# Mutating a nanobody against a bacterial rhodanese-like protein

The target is a bacterial rhodanese-like domain-containing protein.

Target sequence: MLIVDTMPKKDSYDKEHIPGAVQFEFPIEEMKEMSAEQQAAFGKLLGADKARLIVVYCGFPKCGRSHNGAVWAKKLGYANVVRYVGGIKAWNEADYPVAKEQ

Starting nanobody, numbered sequentially along the chain: QVQLQESGGGLVQAGGSLRLSCAASGYTVSTNAMGWYRQAPGKEREFVAAILVGGLTLYADSVKGRFTISRDNAKNTVYLQMNSLKPEDTAVYYCAAVLVPNPGAQYWGQGTQVTVSS

The two are predicted to dock like this:
Amino acid sequence: MLIVDTMPKKDSYDKEHIPGAVQFEFPIEEMKEMSAEQQAAFGKLLGADKARLIVVYCGFPKCGRSHNGAVWAKKLGYANVVRYVGGIKAWNEADYPVAKEQ
Amino acid sequence: QVQLQESGGGLVQAGGSLRLSCAASGYTVSTNAMGWYRQAPGKEREFVAAILVGGLTLYADSVKGRFTISRDNAKNTVYLQMNSLKPEDTAVYYCAAVLVPNPGAQYWGQGTQVTVSS
Repeated sequence: MLIVDTMPKKDSYDKEHIPGAVQFEFPIEEMKEMSAEQQAAFGKLLGADKARLIVVYCGFPKCGRSHNGAVWAKKLGYANVVRYVGGIKAWNEADYPVAKEQ
Repeated sequence: QVQLQESGGGLVQAGGSLRLSCAASGYTVSTNAMGWYRQAPGKEREFVAAILVGGLTLYADSVKGRFTISRDNAKNTVYLQMNSLKPEDTAVYYCAAVLVPNPGAQYWGQGTQVTVSS
């Protein structure tokens, strides 16, 4: 499986993320189009195994970033995509461990 | 070396229950992410359930409310409790492990057959 943090790198991911998560920022607003360059970059991050579980999350339940991440992972042909709707907020409320970059 | 061994598969009537086990060696289930996948003949491998670092559980919509993933850290084992089984659940079930922080490495067991008869 691959866990994708859809929040900004510097302002969010580097400070706190789910252990083992990789980062790819998506906008909050509905992303109807994704450039060929962005699609190639996201596909490279997600990898060659189209059947691996992809888990996308952002900060909280109403955050649109992870919705965009899930939609575009599916459009790129990944068969097993799940949103962690509660996001990093619910993760912290459960007192689960976090990672940071330094 | 990581080794995963599934067990507990078999033939069961619709509406019945089975518990699958995945015993791990060379891998610590309490500090890593584990999952169950299934594959029916002629179909792609399908995600079933996962347990993440910290204990968060995730399920495919097709099994939610019927299947429960859990782990026993003392036995270094992950379980899949399958209730209210349907013929559509018939597949080979695979345990999978991902090393954290290196998510590029994923390990698979040999699989265990689950057959649900009507």

All structures and outcomes described here were predicted by a model, and none was measured.

## The CDR2 and CDR3 loops

The first candidate carried G55→N in the binder's CDR2, where glycine only grazed target Y96. Applied to the starting design, the mutation was predicted to disfavor binding. The model could no longer place the nanobody reliably, perhaps because this turn needs glycine's flexibility. The starting design remained the parent, the design on which the next mutation was made.

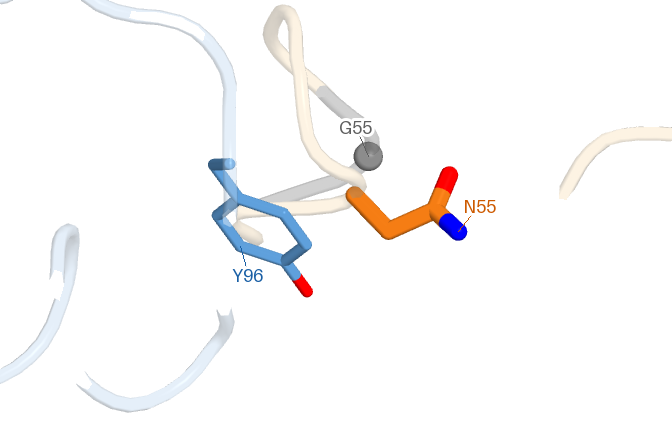
G55→N near target Y96, with the old side chain gray, the new one orange and target residues blue. Each close-up shows one of several predicted models, with close polar atoms joined by dashes; the text goes by what most predictions agree on, which may be fewer bonds.

P101→A changed a CDR3 proline that had no consistent contact with the target. What it produced was much tighter predicted binding, and this candidate became the parent. The alanine made no lasting contact either, but binder V53 now rested on target P97 and binder Q106 on target R52. Removing proline's backbone constraint may have let CDR3 settle into a better shape.

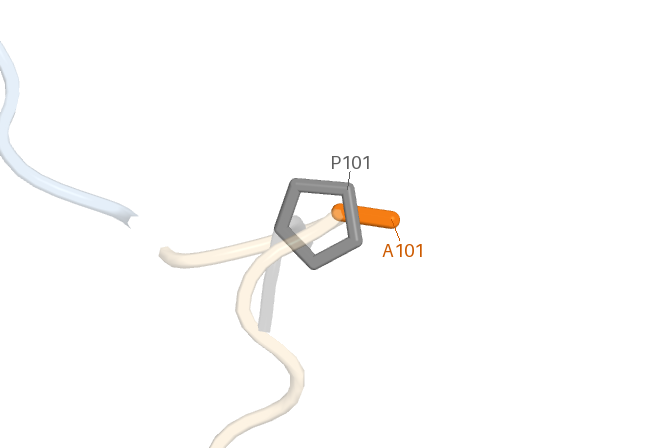
P101→A, with no target residue close enough to draw.

Next came L52→M with Q106→R. Binder L52 lay against target M1, I3 and W91, while binder Q106 hydrogen-bonded to the target's M1 backbone and leaned on its R52. Per the model, the pair probably lowered affinity sharply, and the parent stayed. No dependable pose emerged. Arginine might be repelled by target R52, and methionine might fit leucine's hydrophobic site poorly, but the effects could not be separated.

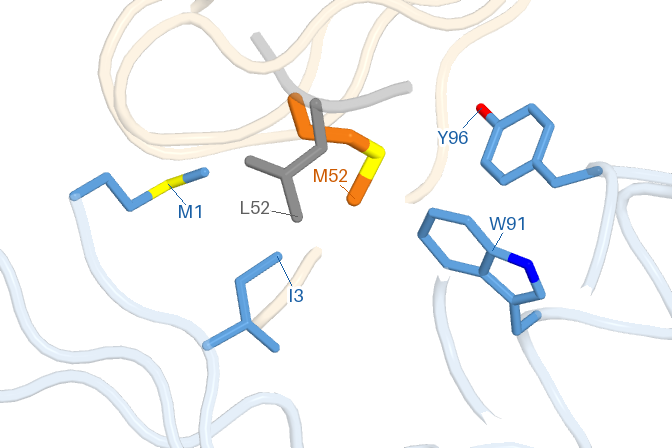
L52→M among target M1, I3, W91 and Y96.

G54→D replaced a CDR2 glycine that brushed target Y96 and P97. I'd call it a heavy loser for predicted binding, and it was dropped. The binder's placement became uncertain. A side chain here may strain or crowd the turn, and a carboxylate would be costly to bury against these rings.

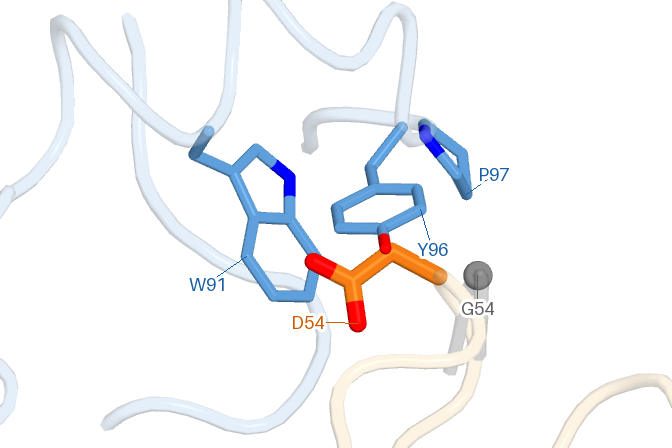
G54→D laid onto the parent's pose, near target W91, Y96 and P97.

## Around target P19, G20 and Y96

V100→A shortened a CDR3 side chain that sat on target P19 and G20. Applied to this binder, it yielded a looser predicted complex and was not kept. Alanine only skimmed target G20, although binder Y37 gained contact with target L53. Valine's branched hydrocarbon probably covered this loop in a way that a methyl group could not.

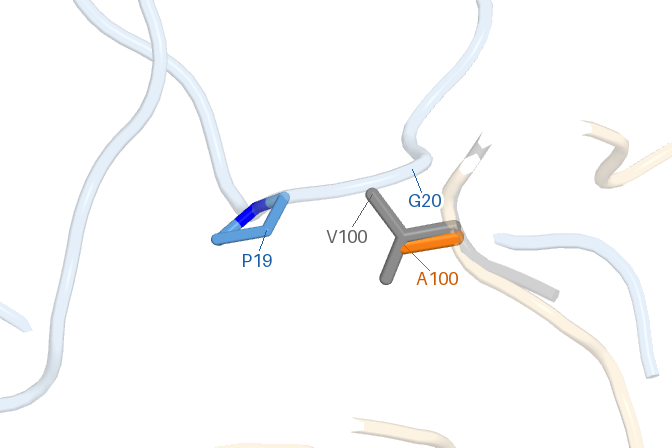
V100→A beside target P19 and G20.

The following candidate combined G54→Y, next to target Y96 and P97, with V100→T, over target P19 and G20. Applied to the parent, the pair disfavored binding in the model and was set aside. The tyrosine met target W91, Y96 and P97, with a backbone hydrogen bond to Y96, while the threonine moved to target M1.

The pose had shifted. Binder L58 reached target Y84, but binder Y37 lost its hydrogen bond to target L53, and binder A50 and L52 left target M1 and I3, respectively. The new contacts apparently did not repay those losses, though neither mutation could be blamed alone.

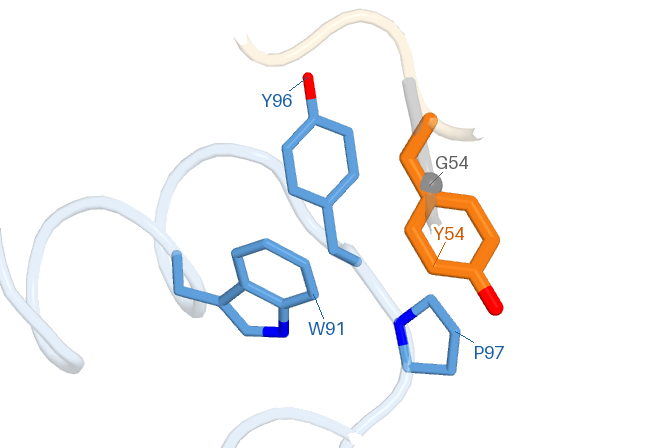
G54→Y with target W91, Y96 and P97.

G54→K was then paired with L56→K, which replaced a leucine nestled against target Y84, W91 and Y96. What the two produced was far weaker predicted binding, so the parent stood. The model found no convincing arrangement of the complex. Crowding at position 54, a charge on the aromatic patch, or both could have been responsible.

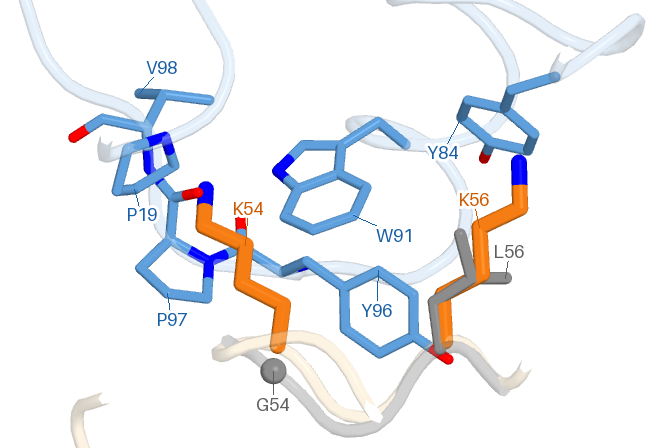
L56→K and G54→K laid onto the parent's pose, near target Y84, W91, Y96 and P97.

## Target R52 and the neighboring strands

N102→R altered a CDR3 residue with no regular partner on the target. Per the model, it probably did not alter affinity appreciably, and it was not adopted. Arginine found no partner either, which suggests that it faced solvent. Binder Y37 gained contact with target R52, while binder Q106 lost that contact and binder V53 left target P97.

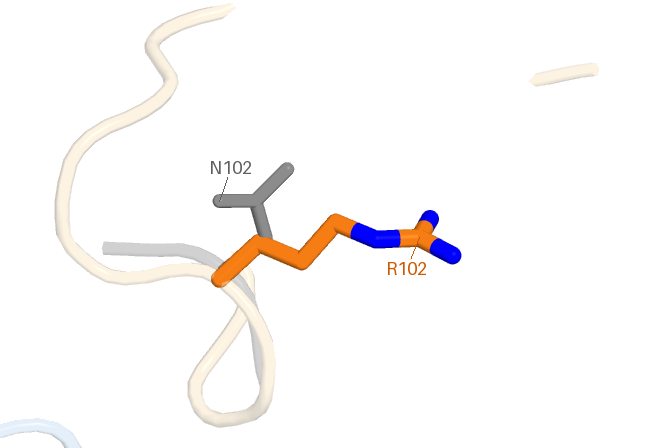
N102→R, with no target residue near enough to show.

L58→F and V98→T came together, at binder residues that touched target V55 and M1, respectively. I'd call the pair neutral for predicted binding, and the parent was retained. Phenylalanine spread across target V55, V82 and Y84, and threonine hydrogen-bonded to the target's M1 backbone. Binder Y37 and G104 also engaged target R52. The contacts did not explain why this richer interface brought no gain.

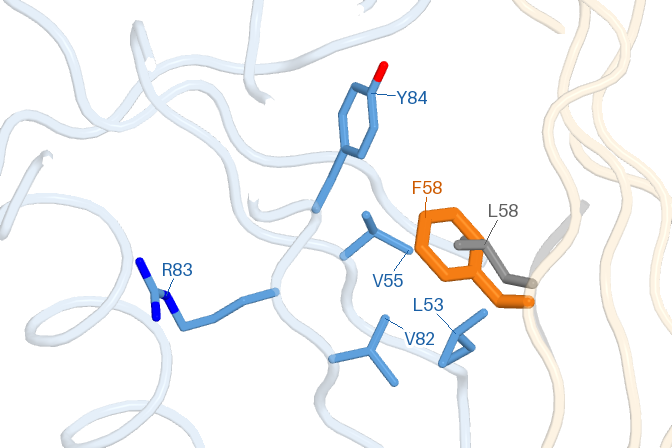
L58→F beside target L53, V55, V82 and Y84.

A50→V enlarged a small CDR2 residue resting on target M1. Applied to this binder, it yielded a looser complex in the prediction and was discarded. Valine touched target L53 instead. Binder R45 gained a backbone hydrogen bond to target N80, but binder Q106 slipped off target R52. The extra bulk probably disturbed a snug fit around the target's N-terminus.

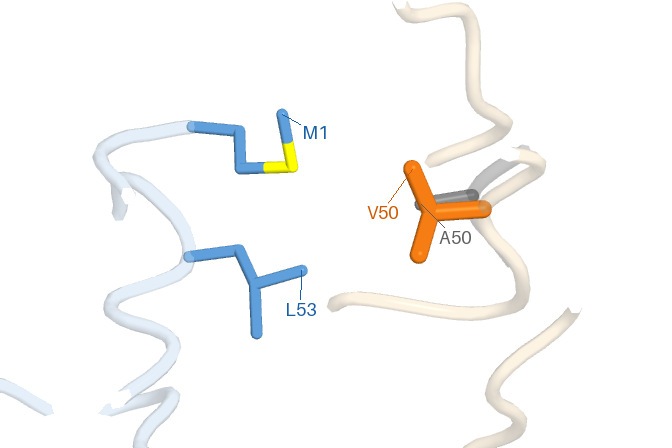
A50→V near target M1 and L53.

G104→P replaced a CDR3 glycine in light contact with target R52. Applied to the parent, it was predicted to disfavor binding strongly and went no further. Proline merely grazed target G20. Binder P103 lost its backbone hydrogen bond to target R52, and binder Q106 lost its hold on the same residue. Proline's rigid ring probably forced the loop out of register.

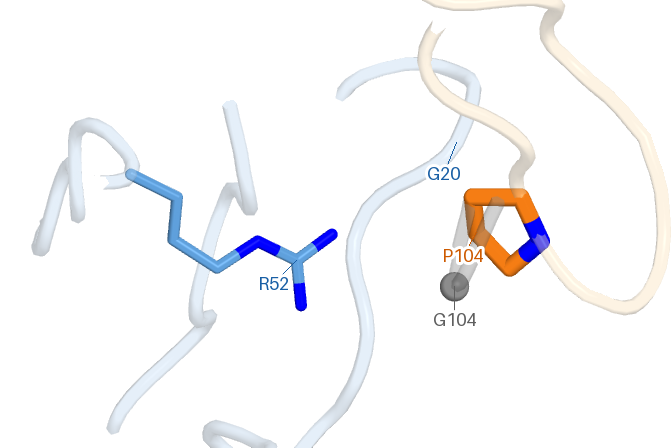
G104→P with target G20 and R52.

## Near the target's N-terminus

M34→N changed a CDR1 methionine that scarcely reached target M1. What it produced was tighter modelled binding, making this candidate the parent. Asparagine had no persistent target contact, though binder Y37 gained one with target R52. This position usually points into a nanobody's core, so the effect was probably indirect.

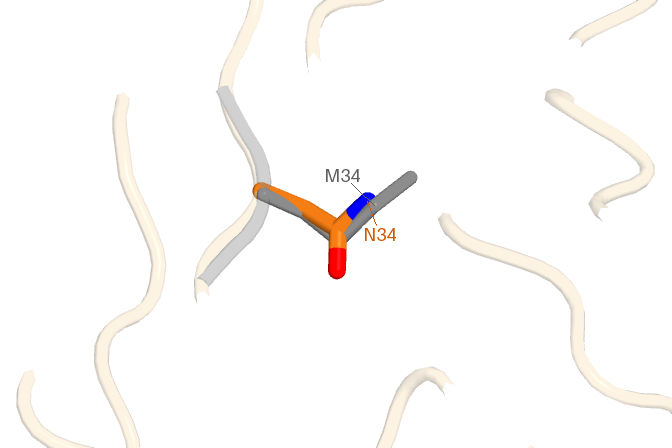
M34→N, with no target residue within drawing range.

V98→T returned, now with Q106→E. Binder V98 lay on target M1, and binder Q106 hydrogen-bonded to target D49 and the M1 backbone while touching R52. Per the model, the pair probably boosted affinity, and both mutations entered the parent.

Both new side chains hydrogen-bonded to the target's M1 backbone. Glutamate also formed a salt bridge with target R52, despite the like charge of target D49 nearby. Binder L58 gained target V82, and binder P103 left target G20. The salt bridge is a plausible cause, but neither mutation was tested alone.

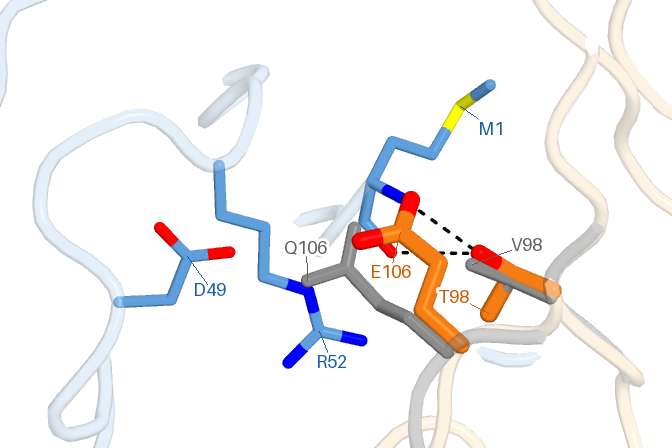
Q106→E and V98→T with target M1, D49 and R52.

## The CDR2 turn and the flanks of target M1

G54→K was next tried alone, at the glycine skimming target Y96 and P97. I'd call it a major loser for predicted binding, and the parent kept its glycine. Lysine lay along both residues, but binder L52 lost target W91 and binder L58 lost target V82. The added side chain seemed to pry CDR2 away from its hydrophobic partners.

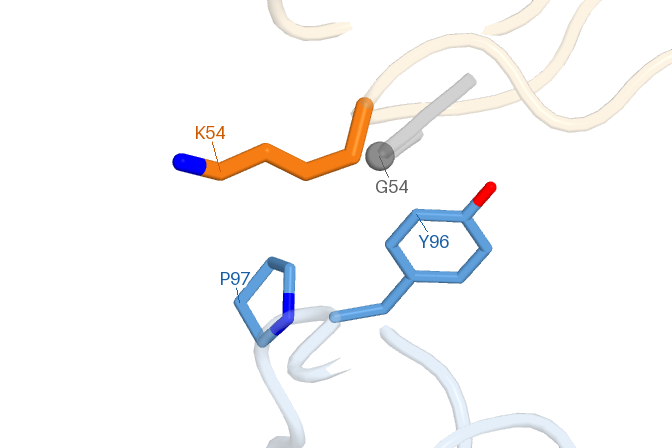
G54→K against target Y96 and P97.

E106→V replaced the binder glutamate that bonded to target R52 and the M1 backbone, close to D49. Applied to this binder, it yielded looser predicted binding and was not carried forward. Valine still touched target R52 but could form neither polar bond, and binder L58 lost target V82. Those bonds were evidently worth more than relief from the repulsion of target D49.

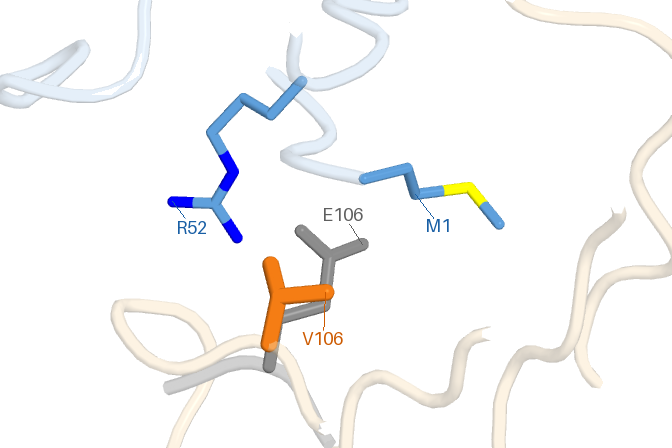
E106→V near target M1 and R52.

G54→F put an uncharged ring in place of the glycine beside target Y96 and P97. Applied to the parent, it strongly disfavored binding in the model and was rejected. Phenylalanine contacted target W91, Y96 and P97, with a backbone hydrogen bond to Y96, and binder V53 reached W91. However, binder L52 lost target W91 and binder L56 lost target Y96. Acidic, basic and aromatic replacements had all fared poorly, which pointed to limited space or backbone geometry more than charge.

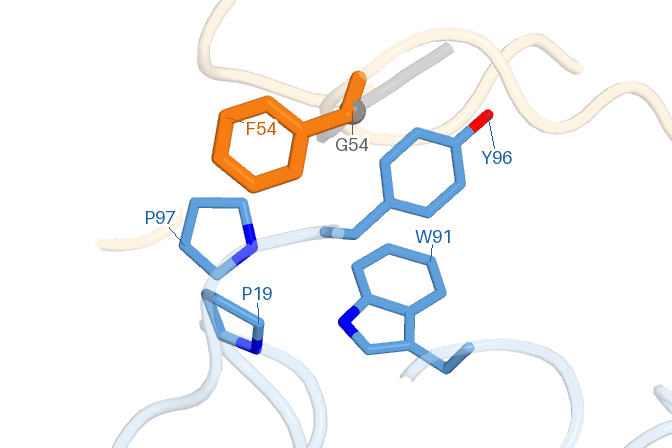
G54→F among target P19, W91, Y96 and P97.

N34→S changed the CDR1 asparagine, which in this parent lay at the fringe of target M1. What it produced was essentially unaltered predicted binding, so asparagine stayed. Serine made the same faint contact. The earlier gain may therefore have come from replacing methionine with something smaller and polar, not from asparagine specifically.

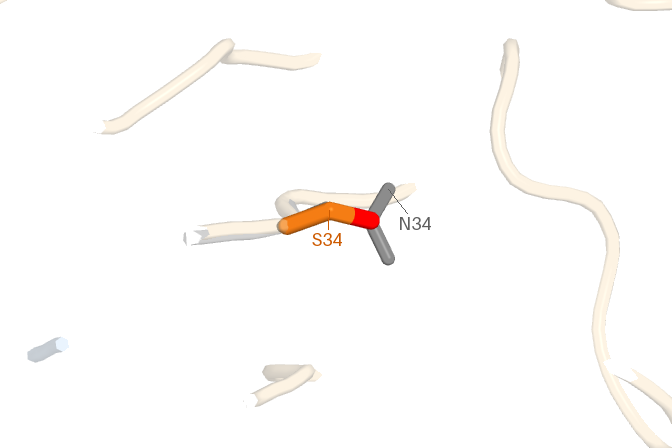
N34→S, with no target residue close enough to appear.

## What this target wants from a binder

The best design carried M34→N, V98→T, P101→A and Q106→E. It was predicted to bind far better than the starting nanobody, with a confidently modelled interface.

Final sequence: QVQLQESGGGLVQAGGSLRLSCAASGYTVSTNANGWYRQAPGKEREFVAAILVGGLTLYADSVKGRFTISRDNAKNTVYLQMNSLKPEDTAVYYCAATLVANPGAEYWGQGTQVTVSS

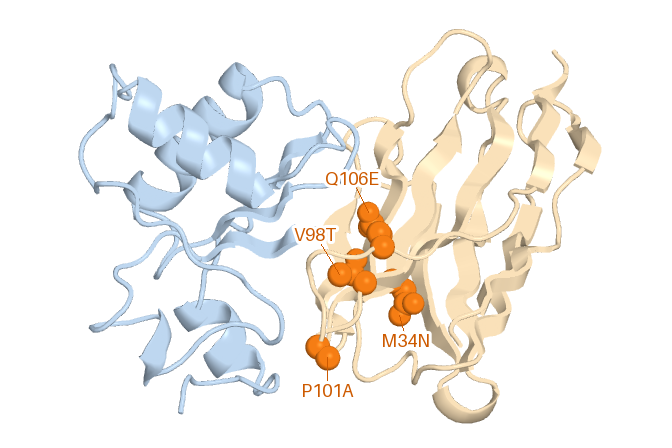
The final complex, with the target pale blue, the binder pale orange and the side chains that differ from the start as orange spheres.

The predictions favor a hydrophobic CDR2, with binder L52 on target M1, I3 and W91, binder L56 on target Y84, W91 and Y96, and binder L58 on target V55 and V82. Binder V100 covers target P19 and G20. The framework also takes part, though it was never mutated: binder Y37 and F47 hold target L53, and binder R45 pairs with target D49.

Around the target's M1 backbone and R52, the predictions favor polar partners: threonine at binder position 98, glutamate at 106 and the backbone of P103. Away from direct contact, they prefer alanine to proline at binder position 101 and a small polar residue at 34.

They argue against enlarging binder A50, trimming V100, making position 106 hydrophobic or replacing the glycines at 54, 55 and 104. Bulkier side chains often made new contacts without improving predicted binding, especially when they displaced contacts that the parent already had.